Our target is the flagellar protein FliL from Blastopirellula: MPAASTHAPQTAAYIRNVLRVFLRLGIGMIRSGIHIVAICWLLTALGCGEVPMQFRDVENLPKPTDPAEFDLGSFDITIPQDNTNSTIMLDFHAYVILPKYQIEPFQAEFDLKQHRVRNGIILNIREFSRSQLNEPELESVRNAIAKGVSDAIAEPKINAVGFYHFRFLEE

We start from this minibinder: RRSRFDRFDRRHFRDSDFENVRLFDGGVSVFLRDEKVLIFISRRSRRDDLNIFLDDDGRVYYRDERGRSRPIDNVERVR

Every structure and binding outcome here is a computed prediction, and nothing has been measured in an assay.

The first mutant makes three swaps in the binder: S42→F, S45→F and R47→Y. According to the model, they increase binding. S42, on the binder's third strand, hydrogen-bonds to the backbone of target F163, whereas F42 nestles among target L138, F163, H165 and F166. In the following loop, F45 rests against target Y164. Y47 removes a positive charge from beside target R167 and hydrogen-bonds to the target's F166 backbone.

Elsewhere, binder R22 gains hydrogen bonds to target N134, while binder D9 loses its salt bridge to target R167. Burying more nonpolar surface probably helps, though we can't credit any single swap. This becomes our working design.

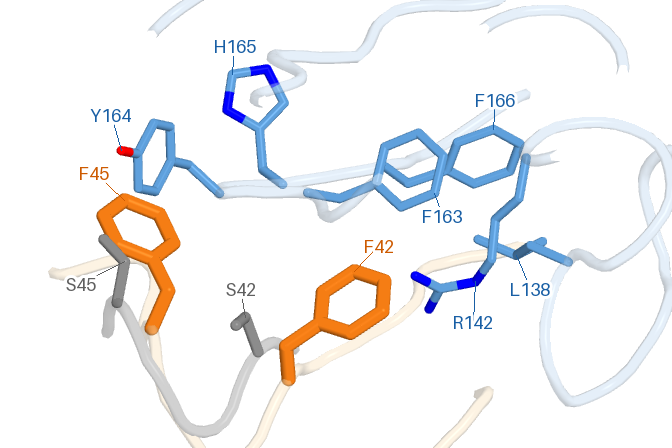
S42→F and S45→F near target L138 and F163 to F166, with old side chains gray, new ones orange and target residues blue. Throughout, dashed lines are the polar contacts of just the one model drawn; the description keeps to bonds found in a majority of the models.

Following F42→P, the complex is predicted to bind far worse. The model can no longer place the binder reliably. Proline gives up the ring's contacts around target L138 and F166, and its constrained backbone may also distort the strand. We keep F42.

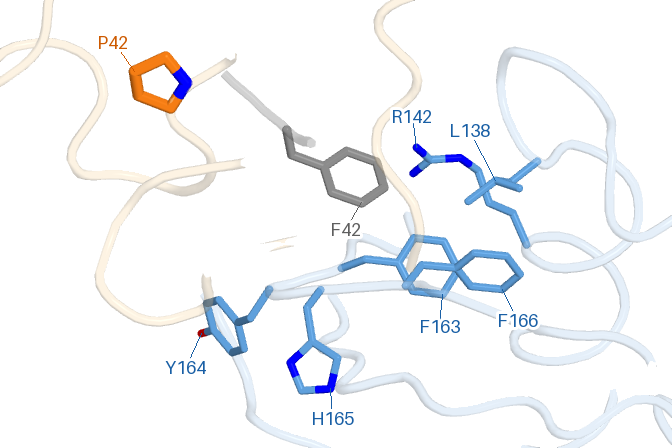
F42→P laid onto the working design's pose, near target L138, F163, H165 and F166.

The pair F8→L and F42→Y is computed to be unfavorable for binding. Binder F8 has no lasting contact, and L8 only grazes target L169. The binder sits differently, with Y42 hydrogen-bonding to the backbone of target L133 and trading target F163 and H165 for F168. Perhaps the hydroxyl fits poorly in the original niche, but the swaps aren't tested separately. We take neither.

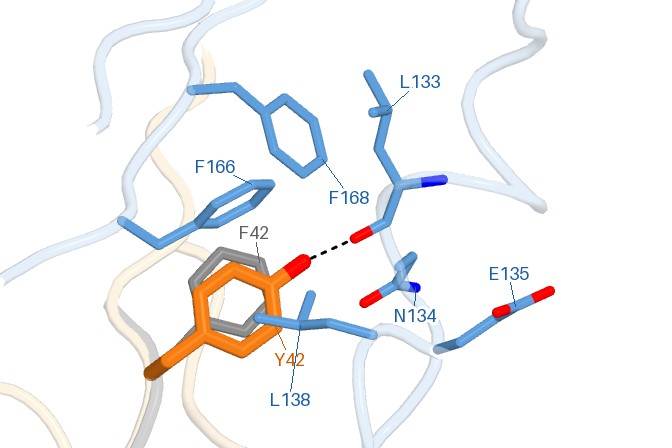
F42→Y near target L133, L138, F166 and F168, with the old binder laid onto the new pose.

Given F24→A, the model expects greatly diminished binding. F24, on the binder's first strand, covers P136 and E137 in a target loop. A methyl group presumably can't replace that broad surface, and no dependable pose emerges. F24 stays.

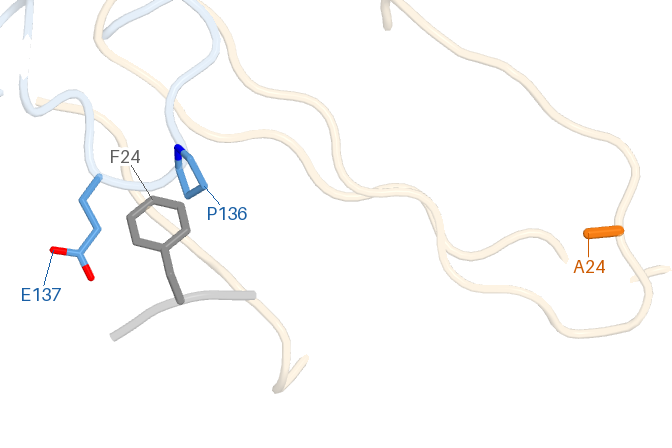
F24→A superimposed on the working design's pose, beside target P136 and E137.

According to the model, L38→F with F45→S sharply decreases binding. In the working design, L38 on the third strand lies against target N134 and F168, and F45 against target Y164. The mutant's placement is uncertain, so we can't tell whether the added bulk, the lost ring or both are responsible. We set it aside.

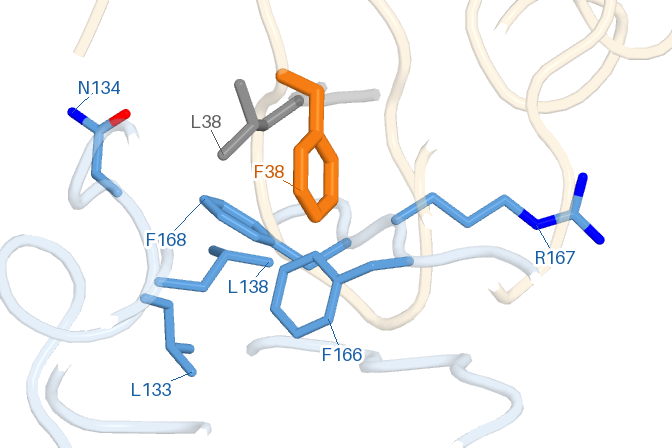
L38→F laid onto the working design's pose, near target N134 and F168.

After F5→W, R44→M and F45→K, the modelled complex shows impaired binding. In the binder's N-terminal loop, W5 touches the same target residues as F5: D91, R167, F168 and L169. But M44 loses arginine's salt bridge to target E69, and K45 lets go of target Y164. Those losses plausibly outweigh the return of binder D9's salt bridge, and the working design stands.

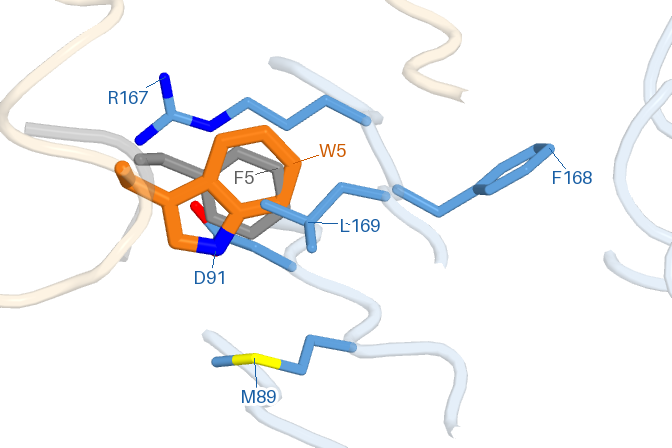
F5→W among target M89, D91, R167, F168 and L169.

F5→S is predicted to be highly unfavorable for binding. The model finds no convincing arrangement for the pair. Serine is small and polar, and probably can't span the target's strand surface from D91 to L169 as both aromatic side chains do. We retain F5.

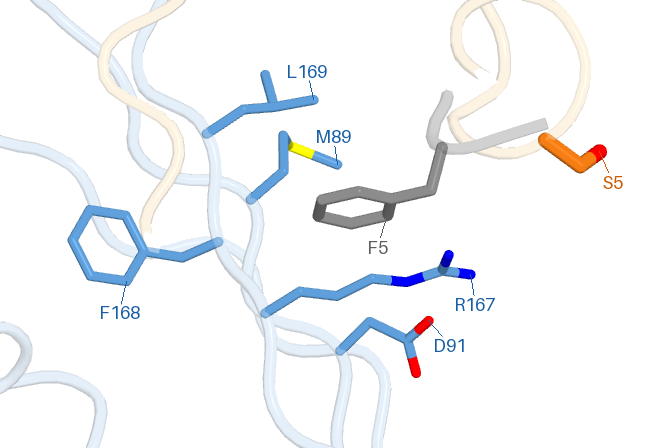
F5→S overlaid on the working design's pose, by target D91 and R167 to L169.

Given K36→N and R79→H, the model expects improved binding. Binder K36 pairs backbone to backbone with target E170 and leans against it. N36 keeps that pairing and adds a hydrogen bond from its side chain to the E170 backbone. Binder position 79 has no stable contact before or after, so the short amide is the likelier contributor, though it isn't isolated. Both swaps enter the working design.

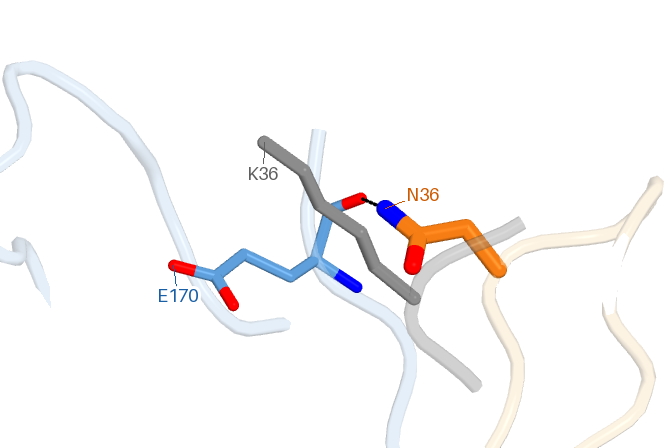
K36→N beside target E170.

The model says that R22→Y greatly decreases binding. R22 reaches from the binder's first strand to hydrogen-bond with both the side chain and the backbone of N134, on a target helix. With tyrosine, the pose is unresolved. A rigid ring with one hydroxyl probably can't stand in for arginine's flexible set of donors, so R22 remains.

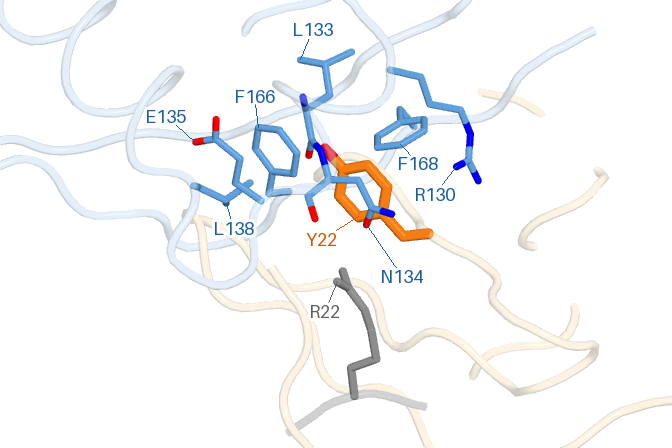
R22→Y laid onto the working design's pose, near target L133, N134 and E135.

Following N36→E, V37→L and I39→E, predicted binding is severely impaired. These positions on the binder's third strand meet target E170, L169 and R167, respectively. Glutamate at 36 might repel target E170, while glutamate at 39 could in principle attract target R167. Without a trustworthy pose we can't apportion the loss, and all three are dropped.

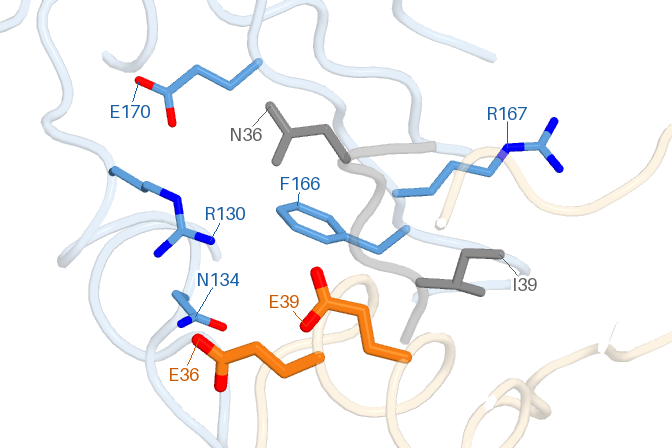
N36→E and I39→E superimposed on the working design's pose, near target R167 and E170.

I39→H alone is computed to be strongly unfavorable for binding. Histidine still lies against target R167, as isoleucine does. However, binder N36 loses its extra hydrogen bond to target E170, and binder F42 parts from target L138. The β-branched isoleucine may hold the strand in better shape, though these contacts don't fully explain so large a drop. We keep I39.

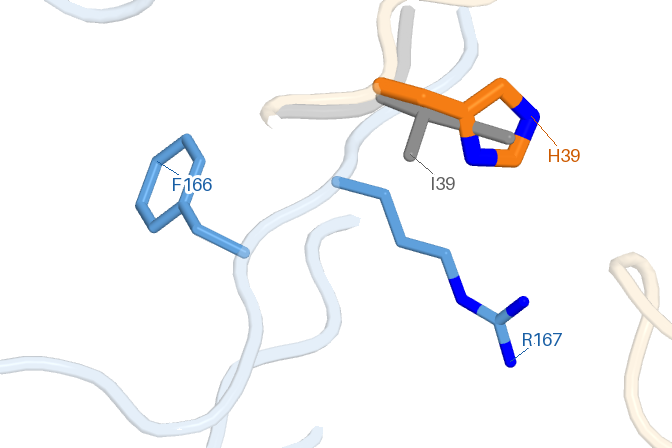
I39→H beside target F166 and R167.

With L38→E, F40→V and F45→M, the model expects much weaker binding. In the working design, L38 and F40 pair their backbones with target F168 and F166, and the F40 ring touches target N134, P136, L138 and F166. In the mutant, the strand slips by two residues, so E38 pairs with target E170 and V40 with target F168. Binder M45 moves onto target F163, H165 and F166.

Binder E38 gains a salt bridge to target R130 but sits near the negative E170, and binder R22 and F24 each lose a contact. The original nonpolar side chains may help set the strand's register. We leave these swaps behind.

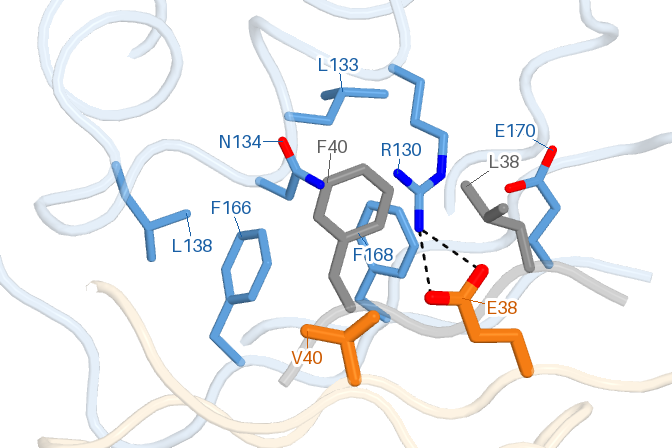
F40→V and L38→E with target R130, F166, F168 and E170.

According to the model, G26→D, F45→S and Y47→R together decrease binding steeply. In a binder loop, G26 only brushes target E137, whereas D26 puts a like charge beside it while forming a salt bridge to target R142. S45 gives up most of the ring's contact with target Y164 and H165. R47 replaces a lightly engaged tyrosine with a positive charge near target R167. Repulsion and lost packing may both contribute, and we adopt none of these.

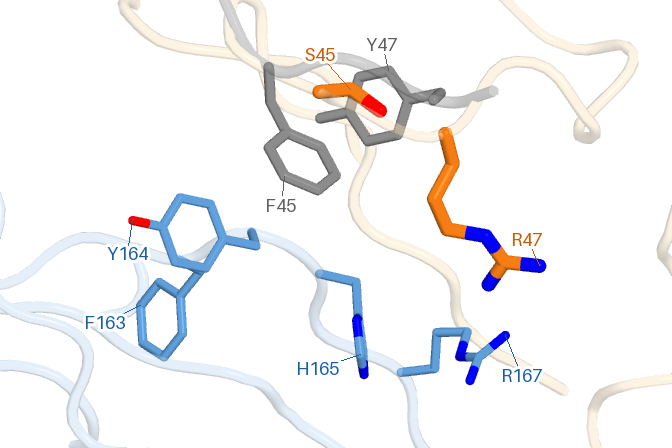
F45→S and Y47→R near target Y164, H165 and R167.

Following L38→F and F42→D, the modelled complex binds far more poorly. No reliable pose is found. Aspartate would bring a charge into the largely nonpolar patch around target L138, F163 and F166, which is probably costly. Since L38→F again comes with another swap, its own effect remains unknown. The working design is unchanged.

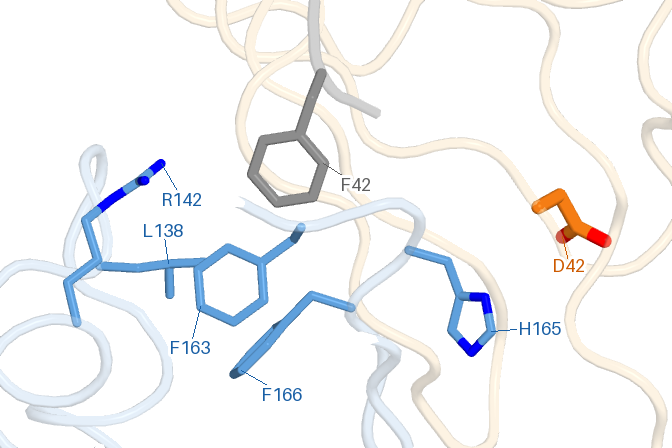
F42→D laid onto the working design's pose, among target L138, F163, H165 and F166.

L38→Y is predicted to be favorable for binding. Tyrosine preserves leucine's contacts with target N134 and F168, including the backbone pairing with F168, and extends to target R130. That added reach along the helix seems to outweigh a lost contact between binder I39 and target R167. So there is room for a ring at position 38, and Y38 joins the working design.

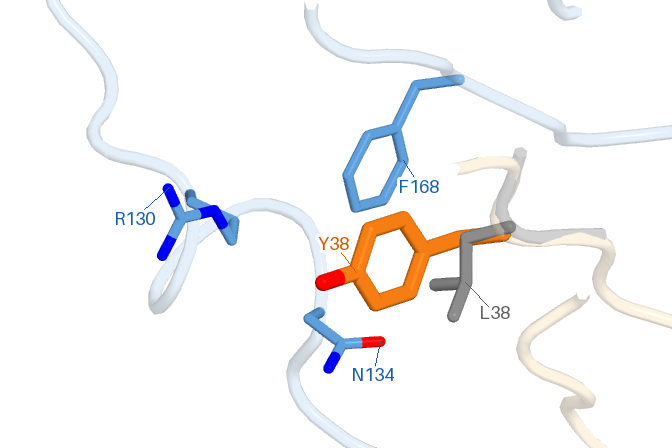
L38→Y with target R130, N134 and F168.

Given N36→H and R44→Y, the model expects greatly diminished binding. Binder N36 hydrogen-bonds to the backbone of target E170, while binder R44 forms a salt bridge with target E69 and a hydrogen bond with target Y95. Histidine may miss the amide's geometry, and tyrosine lacks the charge. The mutant can't be placed with confidence, so either swap could be responsible, and we keep neither.

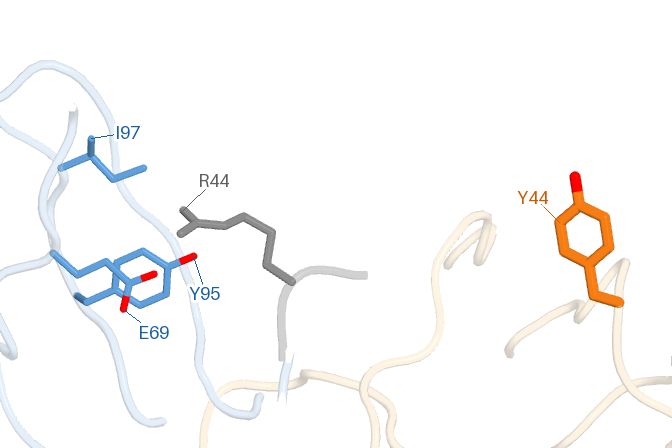
R44→Y overlaid on the working design's pose, near target E69, Y95 and I97.

The best design in this series carries S42→F, S45→F, R47→Y, K36→N, R79→H and L38→Y. It is predicted to bind far better than the start, with a confidently modelled interface.

Here is its sequence: RRSRFDRFDRRHFRDSDFENVRLFDGGVSVFLRDENVYIFIFRRFRYDDLNIFLDDDGRVYYRDERGRSRPIDNVERVH

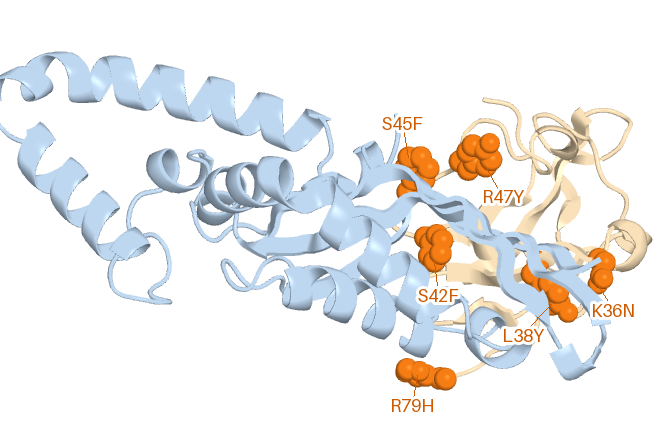
The whole final complex, with the target pale blue, the binder pale orange and side chains that differ from the start as orange spheres.

So what does FliL want from a binder? The predictions favor a strand whose positions 36, 38 and 40 pair with the backbone of target E170, F168 and F166. Along that binder strand, they favor asparagine at 36, tyrosine at 38 reaching the target helix, isoleucine at 39, and phenylalanines at 40 and 42 against target L138 and F166. Around it, they favor aromatic rings at binder positions 5, 24 and 45, with arginine at 22 for target N134 and at 44 for target E69.

The predictions argue against small side chains at binder positions 5 and 24, tyrosine at 22, histidine at 39 and proline at 42. With less certainty, because the swaps come in groups, they also disfavor polar groups at 42, loss of the rings at 40 and 45, and like charges beside target E137, R167 or E170.